The target is a DUF6984 domain-containing protein from Thalassospira alkalitolerans: MRQIKESEKRIIEALSKVANISIDIITGQKVWEINPEMGSIRSKSCRKEQPVKAISTCEYTDTDGTPVVVTLLLTEDGFFGELDFWKVTDEPIIGDHPSISSLKNFIKI

The starting binder is a nanobody, numbered sequentially rather than by an antibody scheme: QVQLQESGGGLVQSGGSLRLSCAASRNISNFRYFGWYRQAPGNQRELVASIALIGITYYVDSVKGRFTISRDIAENTVYLQMNSLNPEDTAVYYCKGYDPDDEDRETYWGKGTQVTVSS

The two are predicted to dock like this:
Amino acid sequence: MRQIKESEKRIIEALSKVANISIDIITGQKVWEINPEMGSIRSKSCRKEQPVKAISTCEYTDTDGTPVVVTLLLTEDGFFGELDFWKVTDEPIIGDHPSISSLKNFIKI
Amino acid sequence: QVQLQESGGGLVQSGGSLRLSCAASRNISNFRYFGWYRQAPGNQRELVASIALIGITYYVDSVKGRFTISRDIAENTVYLQMNSLNPEDTAVYYCKGYDPDDEDRETYWGKGTQVTVSS
């Protein structure tokens, strides 16, 4: 368990904007790293078994040219639940978190 | 417990078509994404195509324009339509489902279905 990174906060903010939702990420927000190979995270207060709902997605390209799908999911109460990274080949993500300008193909769910 | 079961494989002539099905034992809307993979003898299992729950699709270059992945939520089934088949497509094809919220496991694999493309 660690503090949320600024790169993760910026991605969450970009994805929440697409869904017309304002999500408050508190200072020092703690997260669980639920998939180290991909870098997916859950809010400290959102246990693995708690339901989350996808609200928006986008994608970017990993350093090896492979697409990564990024999904923002909220708790039932509308708080930050999970930020999911999925490299479409199921291989580990090589590069660091993308810049906001490299995010593309935003979709509201 | 989730089961994934592939069907639709078989022997087909070069240039022919097959449609593979992957039936899930529960609502596929709980899965974040699905993938079709294949493995020829002596090779590693490789991705063929993948689909996110929301419908975003990805194809490896060797199958683009020939294969189409789709899903039918009402039937709890994921499909792979395979057109213009050639002998290099011969392999066992596997369906994979990813549900990160499952208490038991996050990744589910089917048992595979053989596709053989004759010249």

The site spans target strands carrying Glu82, Asp84 and Trp86, and loops including Val88 to Asp90. The binder's Tyr33 and Ser50 lie against Trp86, while its Arg32 and Lys96 pair with acidic side chains. All structures and effects here come from computation, not experiment.

## Trial 1: Arg32

The binder is changed by Arg32 to Lys in CDR1, with no net effect on predicted binding. Arginine forms salt bridges with target Glu82 and Asp84 and rests on Leu73. Lysine keeps the charge, but cannot be placed reliably, so its contacts are unknown. The working design keeps arginine.

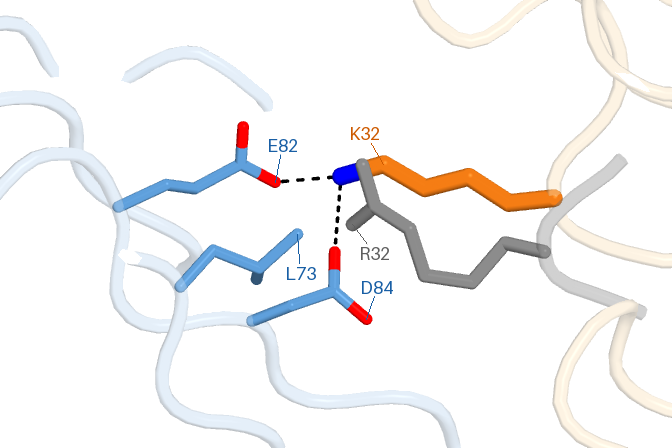
Arg32 to Lys, with the old side chain gray, the new one orange, and target Leu73, Glu82 and Asp84 blue. Here and below, any dashes link polar atoms that lie close in one sampled model; the text follows the consensus of the predictions, so the two can differ.

## Trial 2: Asp104

With Asp104 to Ile in CDR3, predicted binding improves. The substitution removes a negative charge, but neither residue touches the target consistently, so contacts do not explain the gain. Ile104 joins the working design.

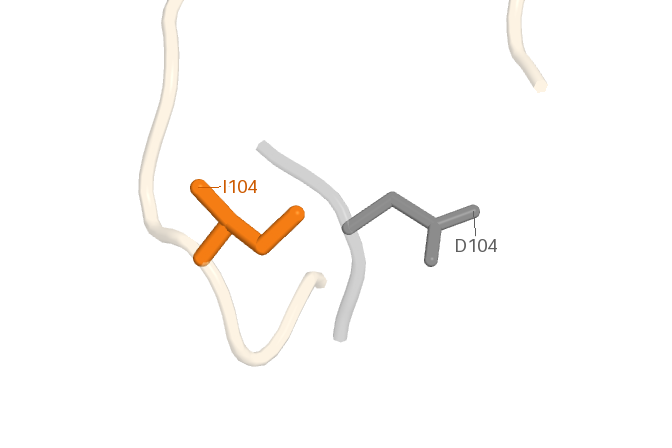
Asp104 to Ile, with the old binder overlaid on the new pose and no target residue close enough to draw.

## Trial 3: Ala52

Ala52 to Asn in CDR2 brings stronger predicted binding and is kept. Both residues sit against target Trp86, but the binder shifts. Its Ile56 reaches Val69 and its Tyr98 hydrogen-bonds to the Ile34 backbone, while its Arg32 leaves Leu73 and Asp84 and nears the like-charged Arg42. The benefit may come from this overall repositioning.

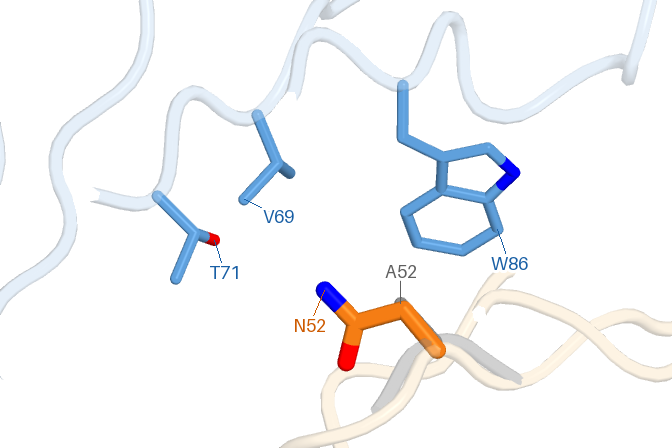
Ala52 to Asn near target Val69, Thr71 and Trp86, with the old binder overlaid on the new pose.

## Trial 4: Tyr33, Tyr58 and Asp101

The binder takes Tyr33 to Lys, Tyr58 to Val and Asp101 to Ala, and predicted binding suffers. Position 33 trades hydrogen bonds to target Asp84 and the Phe85 backbone for a salt bridge with Asp90, which binder Lys96 loses. Val58 touches Trp86 in place of Thr89, and Ala101 replaces a salt bridge to Arg42 with a backbone hydrogen bond. Any of these could contribute.

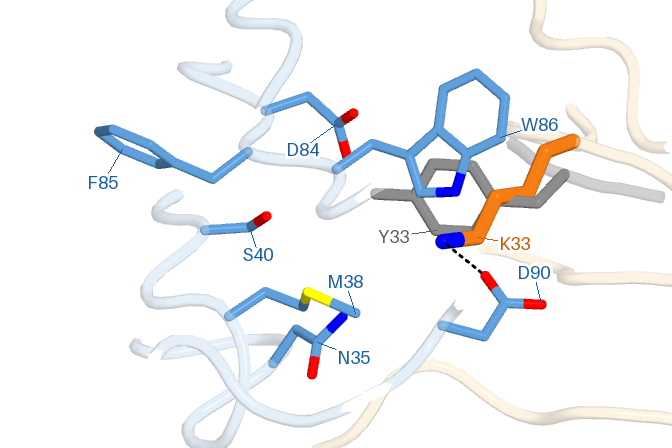
Tyr33 to Lys among target residues including Asp84, Phe85, Trp86 and Asp90.

## Trial 5: Asn52, Asp102 and Glu103

With Asn52 to Asp, Asp102 to Asn and Glu103 to Val, modelled binding weakens sharply. Position 52 still meets target Trp86, and 102 still grazes Lys48. Val103 removes a like-charge contact with Glu49, but the binder moves, losing Tyr98's contacts with target Ile34 and Asn35 and Asp101's salt bridge to Arg42. Those losses may outweigh the relief.

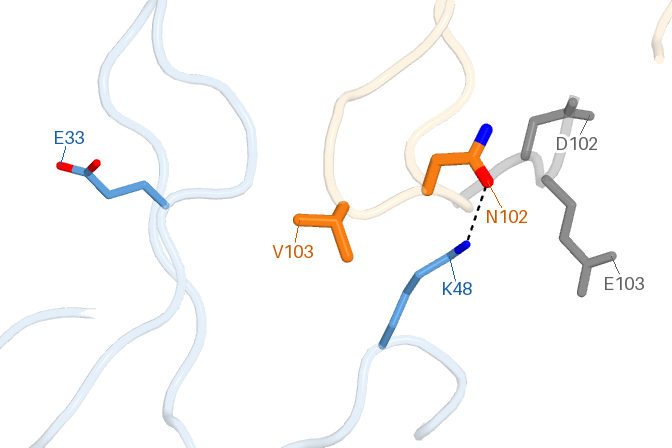
Glu103 to Val and Asp102 to Asn near target Glu33 and Lys48, with the old binder overlaid on the new pose.

## Trial 6: Pro100

The predicted consequence of Pro100 to Leu in CDR3 is preserved binding. Both nonpolar side chains lean on target Ile34. Changes elsewhere seem to cancel: binder Arg105 gains Glu37, for example, while binder Tyr37 loses its hydrogen bond to Asp90. Proline stays.

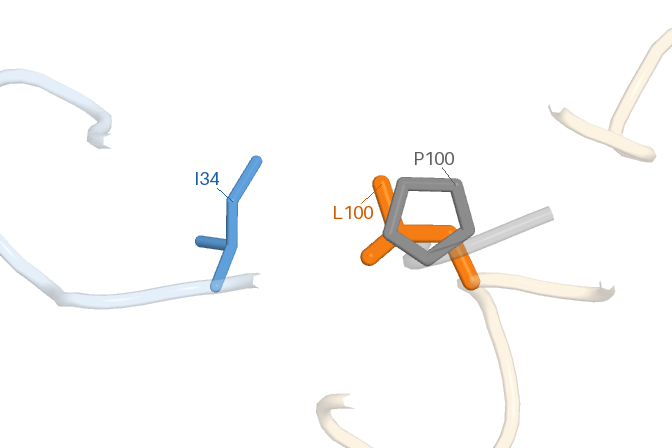
Pro100 to Leu beside target Ile34.

## Trial 7: Ser50, Asn52 and Pro100

The binder is changed by Ser50 to Val, Asn52 to Met and Pro100 to Tyr. A large predicted impairment follows. Valine cannot make serine's hydrogen bond to the target Val88 backbone, and Met52 meets Val69 instead of Trp86. Tyr100 hydrogen-bonds to Glu82 and Asp84, but binder Arg32 loses its Glu82 salt bridge in the altered pose.

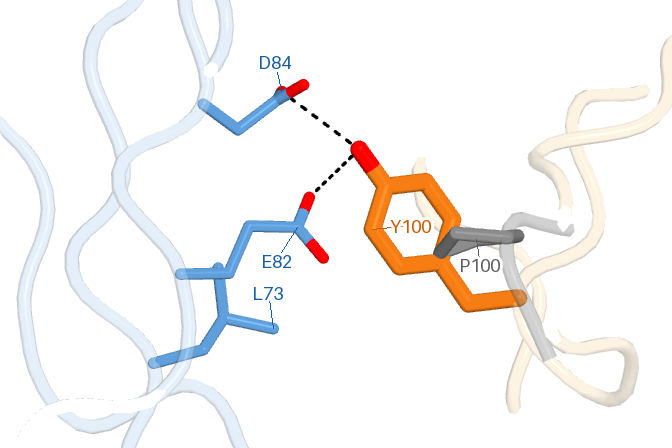
Pro100 to Tyr near target Leu73, Glu82 and Asp84, with the old binder overlaid on the new pose.

## Trial 8: Ser50 and Ile51

With Ser50 to Ala and Ile51 to Leu in CDR2, computed binding weakens. Position 51 only brushes target Trp86 either way. Alanine stays against Trp86 but lacks the hydroxyl that bonds to the Val88 backbone, a plausible cause, though it is not tested alone.

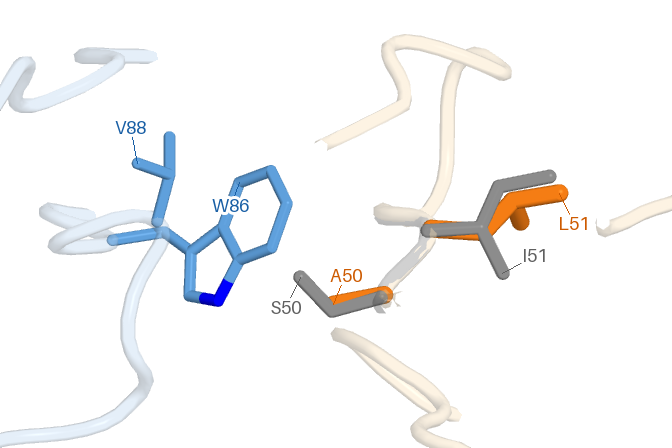
Ser50 to Ala and Ile51 to Leu beside target Trp86 and Val88.

## Trial 9: Arginine at 58

Tyr58 to Arg in CDR2 leads to much weaker predicted binding. Tyrosine lies against target Val88 and Thr89, while the variant has no dependable pose. A flexible, charged side chain probably replaces the ring's packing poorly.

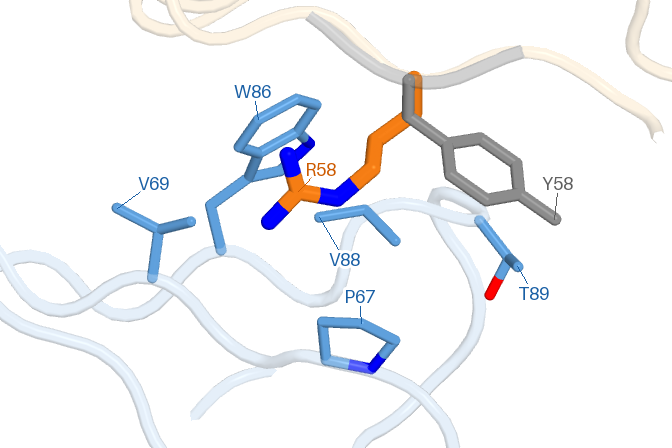
Tyr58 to Arg, overlaid on the earlier pose, near target Pro67, Val88 and Thr89.

## Trial 10: Valine at 58

The binder takes Tyr58 to Val alone, and predicted binding falls steeply. Its placement is again uncertain. Hydrophobicity is apparently not enough, and covering target Val88 and Thr89 may take the reach of a ring.

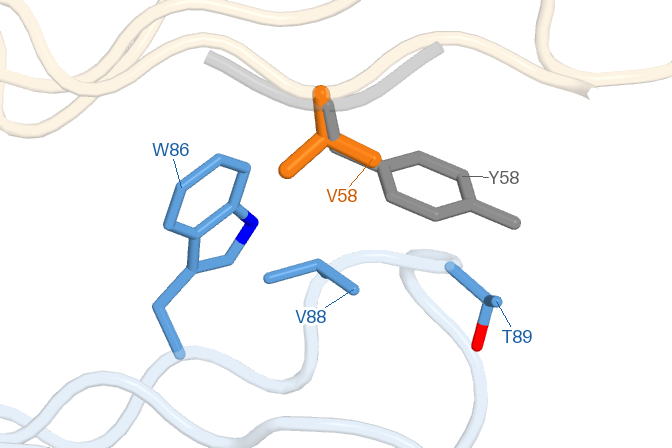
Tyr58 to Val beside target Trp86, Val88 and Thr89.

## Trial 11: Asn52 and Ile56

With Asn52 to Phe and Ile56 to Pro, modelled binding weakens greatly. Both original residues touch target Trp86, and Ile56 also covers Val69. The new contacts cannot be assigned, but phenylalanine may crowd the site and proline may distort CDR2.

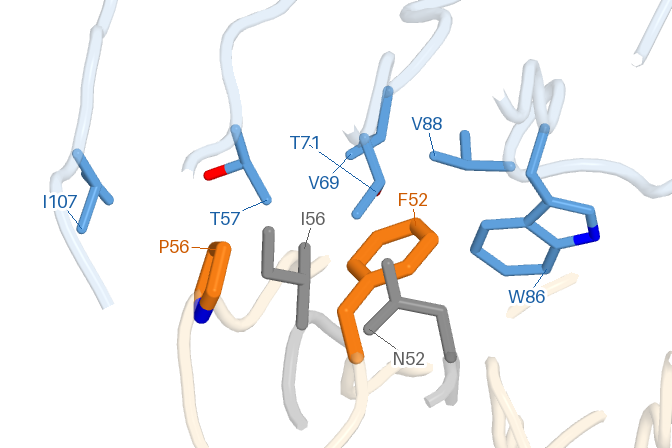
Asn52 to Phe and Ile56 to Pro among target residues including Val69, Thr71 and Trp86.

## Trial 12: Tyr33, Ile51 and Asn52

The expected consequence of Tyr33 to Ile, Ile51 to Leu and Asn52 to Phe is much weaker binding. No trustworthy pose emerges. Isoleucine cannot reproduce tyrosine's hydrogen bonds to target Asp84 and the Phe85 backbone, and reshaping several neighbours of Trp86 together may spoil the fit.

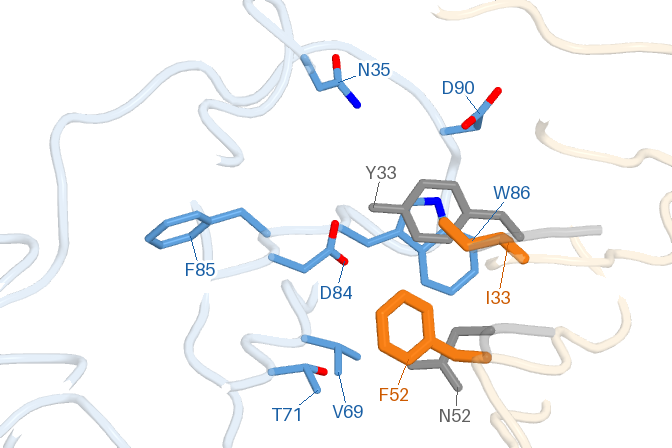
Tyr33 to Ile and Asn52 to Phe among target residues including Asp84, Phe85 and Trp86.

## Trial 13: Arg32, Tyr58 and Asp102

The binder is changed by Arg32 to Tyr, Tyr58 to Arg and Asp102 to Ser. Severe impairment is predicted, with the pose unresolved. Position 32 loses the charge that pairs with target Glu82, while Asp102 has only a glancing contact with Lys48 to lose. Arg58 is damaging alone and could suffice here.

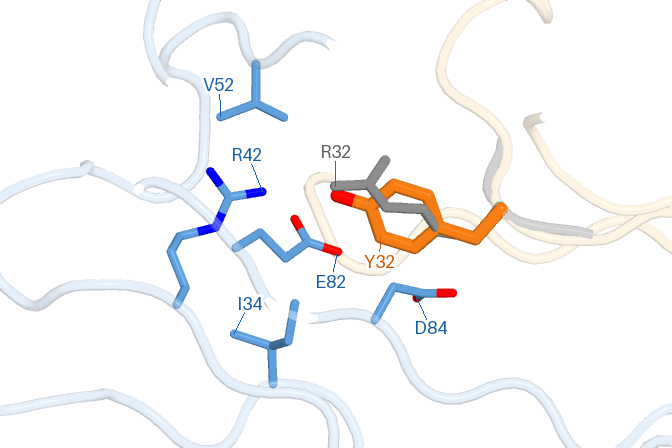
Arg32 to Tyr, overlaid on the earlier pose, near target Arg42, Glu82 and Asp84.

## Trial 14: Asn52

With Asn52 to Met alone, predicted binding drops sharply. Methionine keeps target Trp86 and adds Val69, but the binder moves. Although its Arg32 regains Asp84, its Ser50 and Tyr37 lose hydrogen bonds to Val88 and Asp90. The longer side chain seems to push its neighbours out of register.

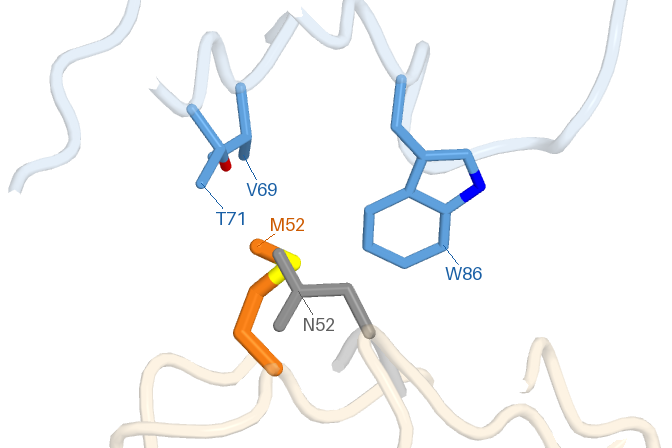
Asn52 to Met beside target Val69, Thr71 and Trp86.

## Trial 15: Arg32, Asp101 and Glu106

Arg32 to Tyr, Asp101 to Glu and Glu106 to Leu result in far weaker computed binding. Position 32 loses its salt bridge to target Glu82, and 101 loses its bridge to Arg42 despite keeping its charge. Position 106 gives up only a faint touch on Ile34, so the lost charge pairs are the likelier explanation.

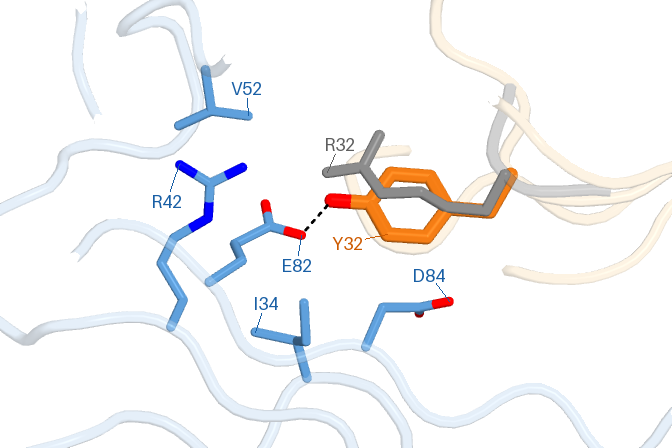
Arg32 to Tyr near target Ile34, Arg42, Glu82 and Asp84.

## Trial 16: Ser50

The binder takes Ser50 to Val alone, at a large cost to predicted binding. Serine fits against target Trp86 and bonds to the Val88 backbone, whereas the variant cannot be positioned with confidence. Like alanine, valine lacks the hydroxyl, and its branching may add crowding.

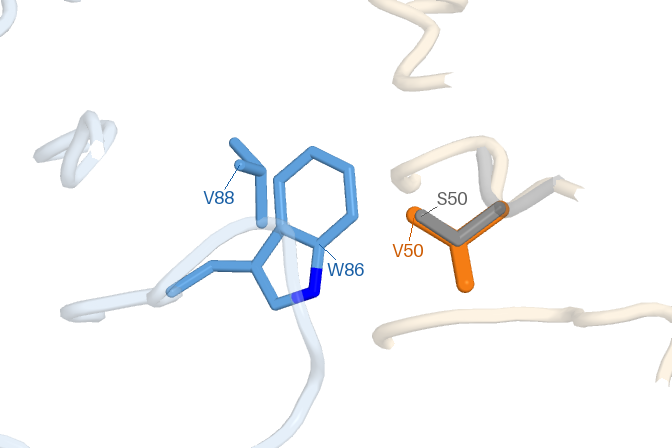
Ser50 to Val, overlaid on the earlier pose, beside target Trp86 and Val88.

## Trial 17: Tyr98, Pro100 and Glu103

With Tyr98 to His, Pro100 to Leu and Glu103 to Phe, predicted binding improves greatly. As the pose adjusts, position 98 leaves target Ile34 and Asn35 to hydrogen-bond with Asp90, and 100 moves from Ile34 to Asn35. Position 103 swaps its like-charge contact with Glu49 for packing on Trp32 and Ile34, plus a backbone-to-backbone hydrogen bond with Asn35. Binder Arg32 also regains Asp84 and escapes Arg42.

An aromatic ring plausibly suits the nonpolar patch at target Trp32 and Ile34, but the credit belongs to the set. All three substitutions enter the working design.

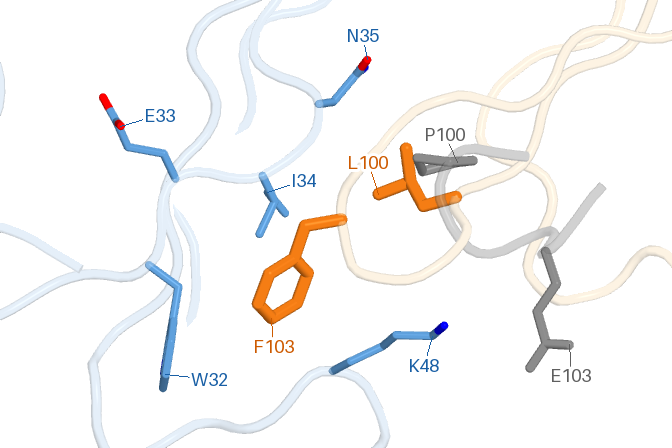
Glu103 to Phe and Pro100 to Leu near target Trp32, Ile34 and Asn35, with the old binder overlaid on the new pose.

## Trial 18: Leu100 and Asp102

The predicted consequence of Leu100 to Glu and Asp102 to Asn is weakened binding. Glutamate gives up leucine's contact with target Asn35, and binder Phe103 loses its backbone bond to that residue. Position 102 still only skims Lys48, which points tentatively to position 100.

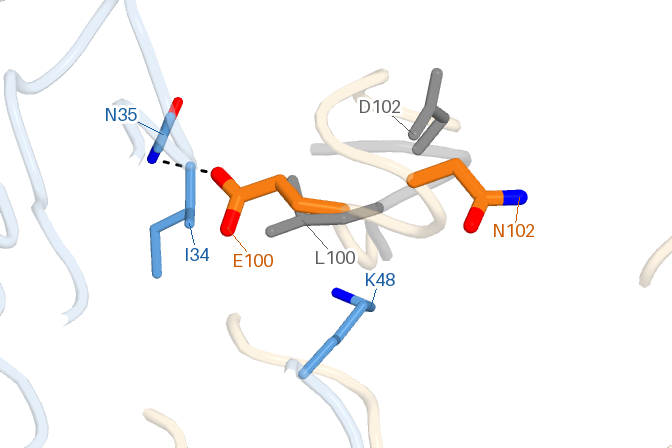
Leu100 to Glu and Asp102 to Asn near target Ile34, Asn35 and Lys48.

## Trial 19: Tyr33 and Leu53

The binder is changed by Tyr33 to Phe and Leu53 to Phe, and predicted binding is enhanced. Phe33 keeps tyrosine's contacts with target Trp86, Thr89 and Asp90, suggesting the hydroxyl is dispensable in this pose. Where Leu53 hardly reaches Asp84, Phe53 rests on both it and Leu73. That added packing may explain the gain, though neither substitution is tested alone. Both are kept.

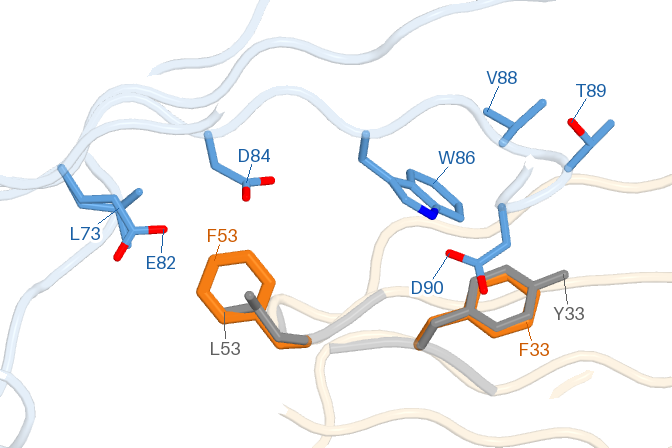
Tyr33 to Phe and Leu53 to Phe near target Leu73, Asp84, Trp86, Thr89 and Asp90.

## What this target wants

The best design combines Tyr33 to Phe, Ala52 to Asn, Leu53 to Phe, Tyr98 to His, Pro100 to Leu, Glu103 to Phe and Asp104 to Ile. It has a confidently modelled interface and is predicted to bind far better than the start.

Its sequence is: QVQLQESGGGLVQSGGSLRLSCAASRNISNFRFFGWYRQAPGNQRELVASINFIGITYYVDSVKGRFTISRDIAENTVYLQMNSLNPEDTAVYYCKGHDLDDFIRETYWGKGTQVTVSS

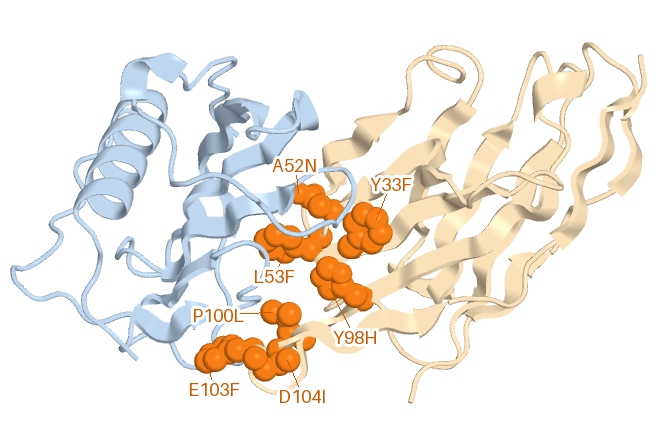
The final complex, with the target pale blue, the binder pale orange and side chains that differ from the start as orange spheres.

The predictions favor a close fit around target Trp86 and Val88. On the binder, that means aromatic rings at 33 and 58, a small hydrogen-bonding serine at 50, asparagine at 52 and a nonpolar isoleucine at 56. Phenylalanine at 53 extends this surface to target Leu73.

They also favor complementary partners for the target's acids: binder Arg32 for Glu82 and Asp84, and binder Lys96, His98 and Arg105 around Asp90. In CDR3, nonpolar side chains at 100, 103 and 104 cover the target stretch from Trp32 to Pro36.

The predictions argue against replacing the binder's Tyr58 ring, removing its Ser50 hydroxyl or putting a bulky residue at 52. Less directly, since these occur only in combinations, they disfavor losing the positive charge at 32 or placing an acid at 52 or 100.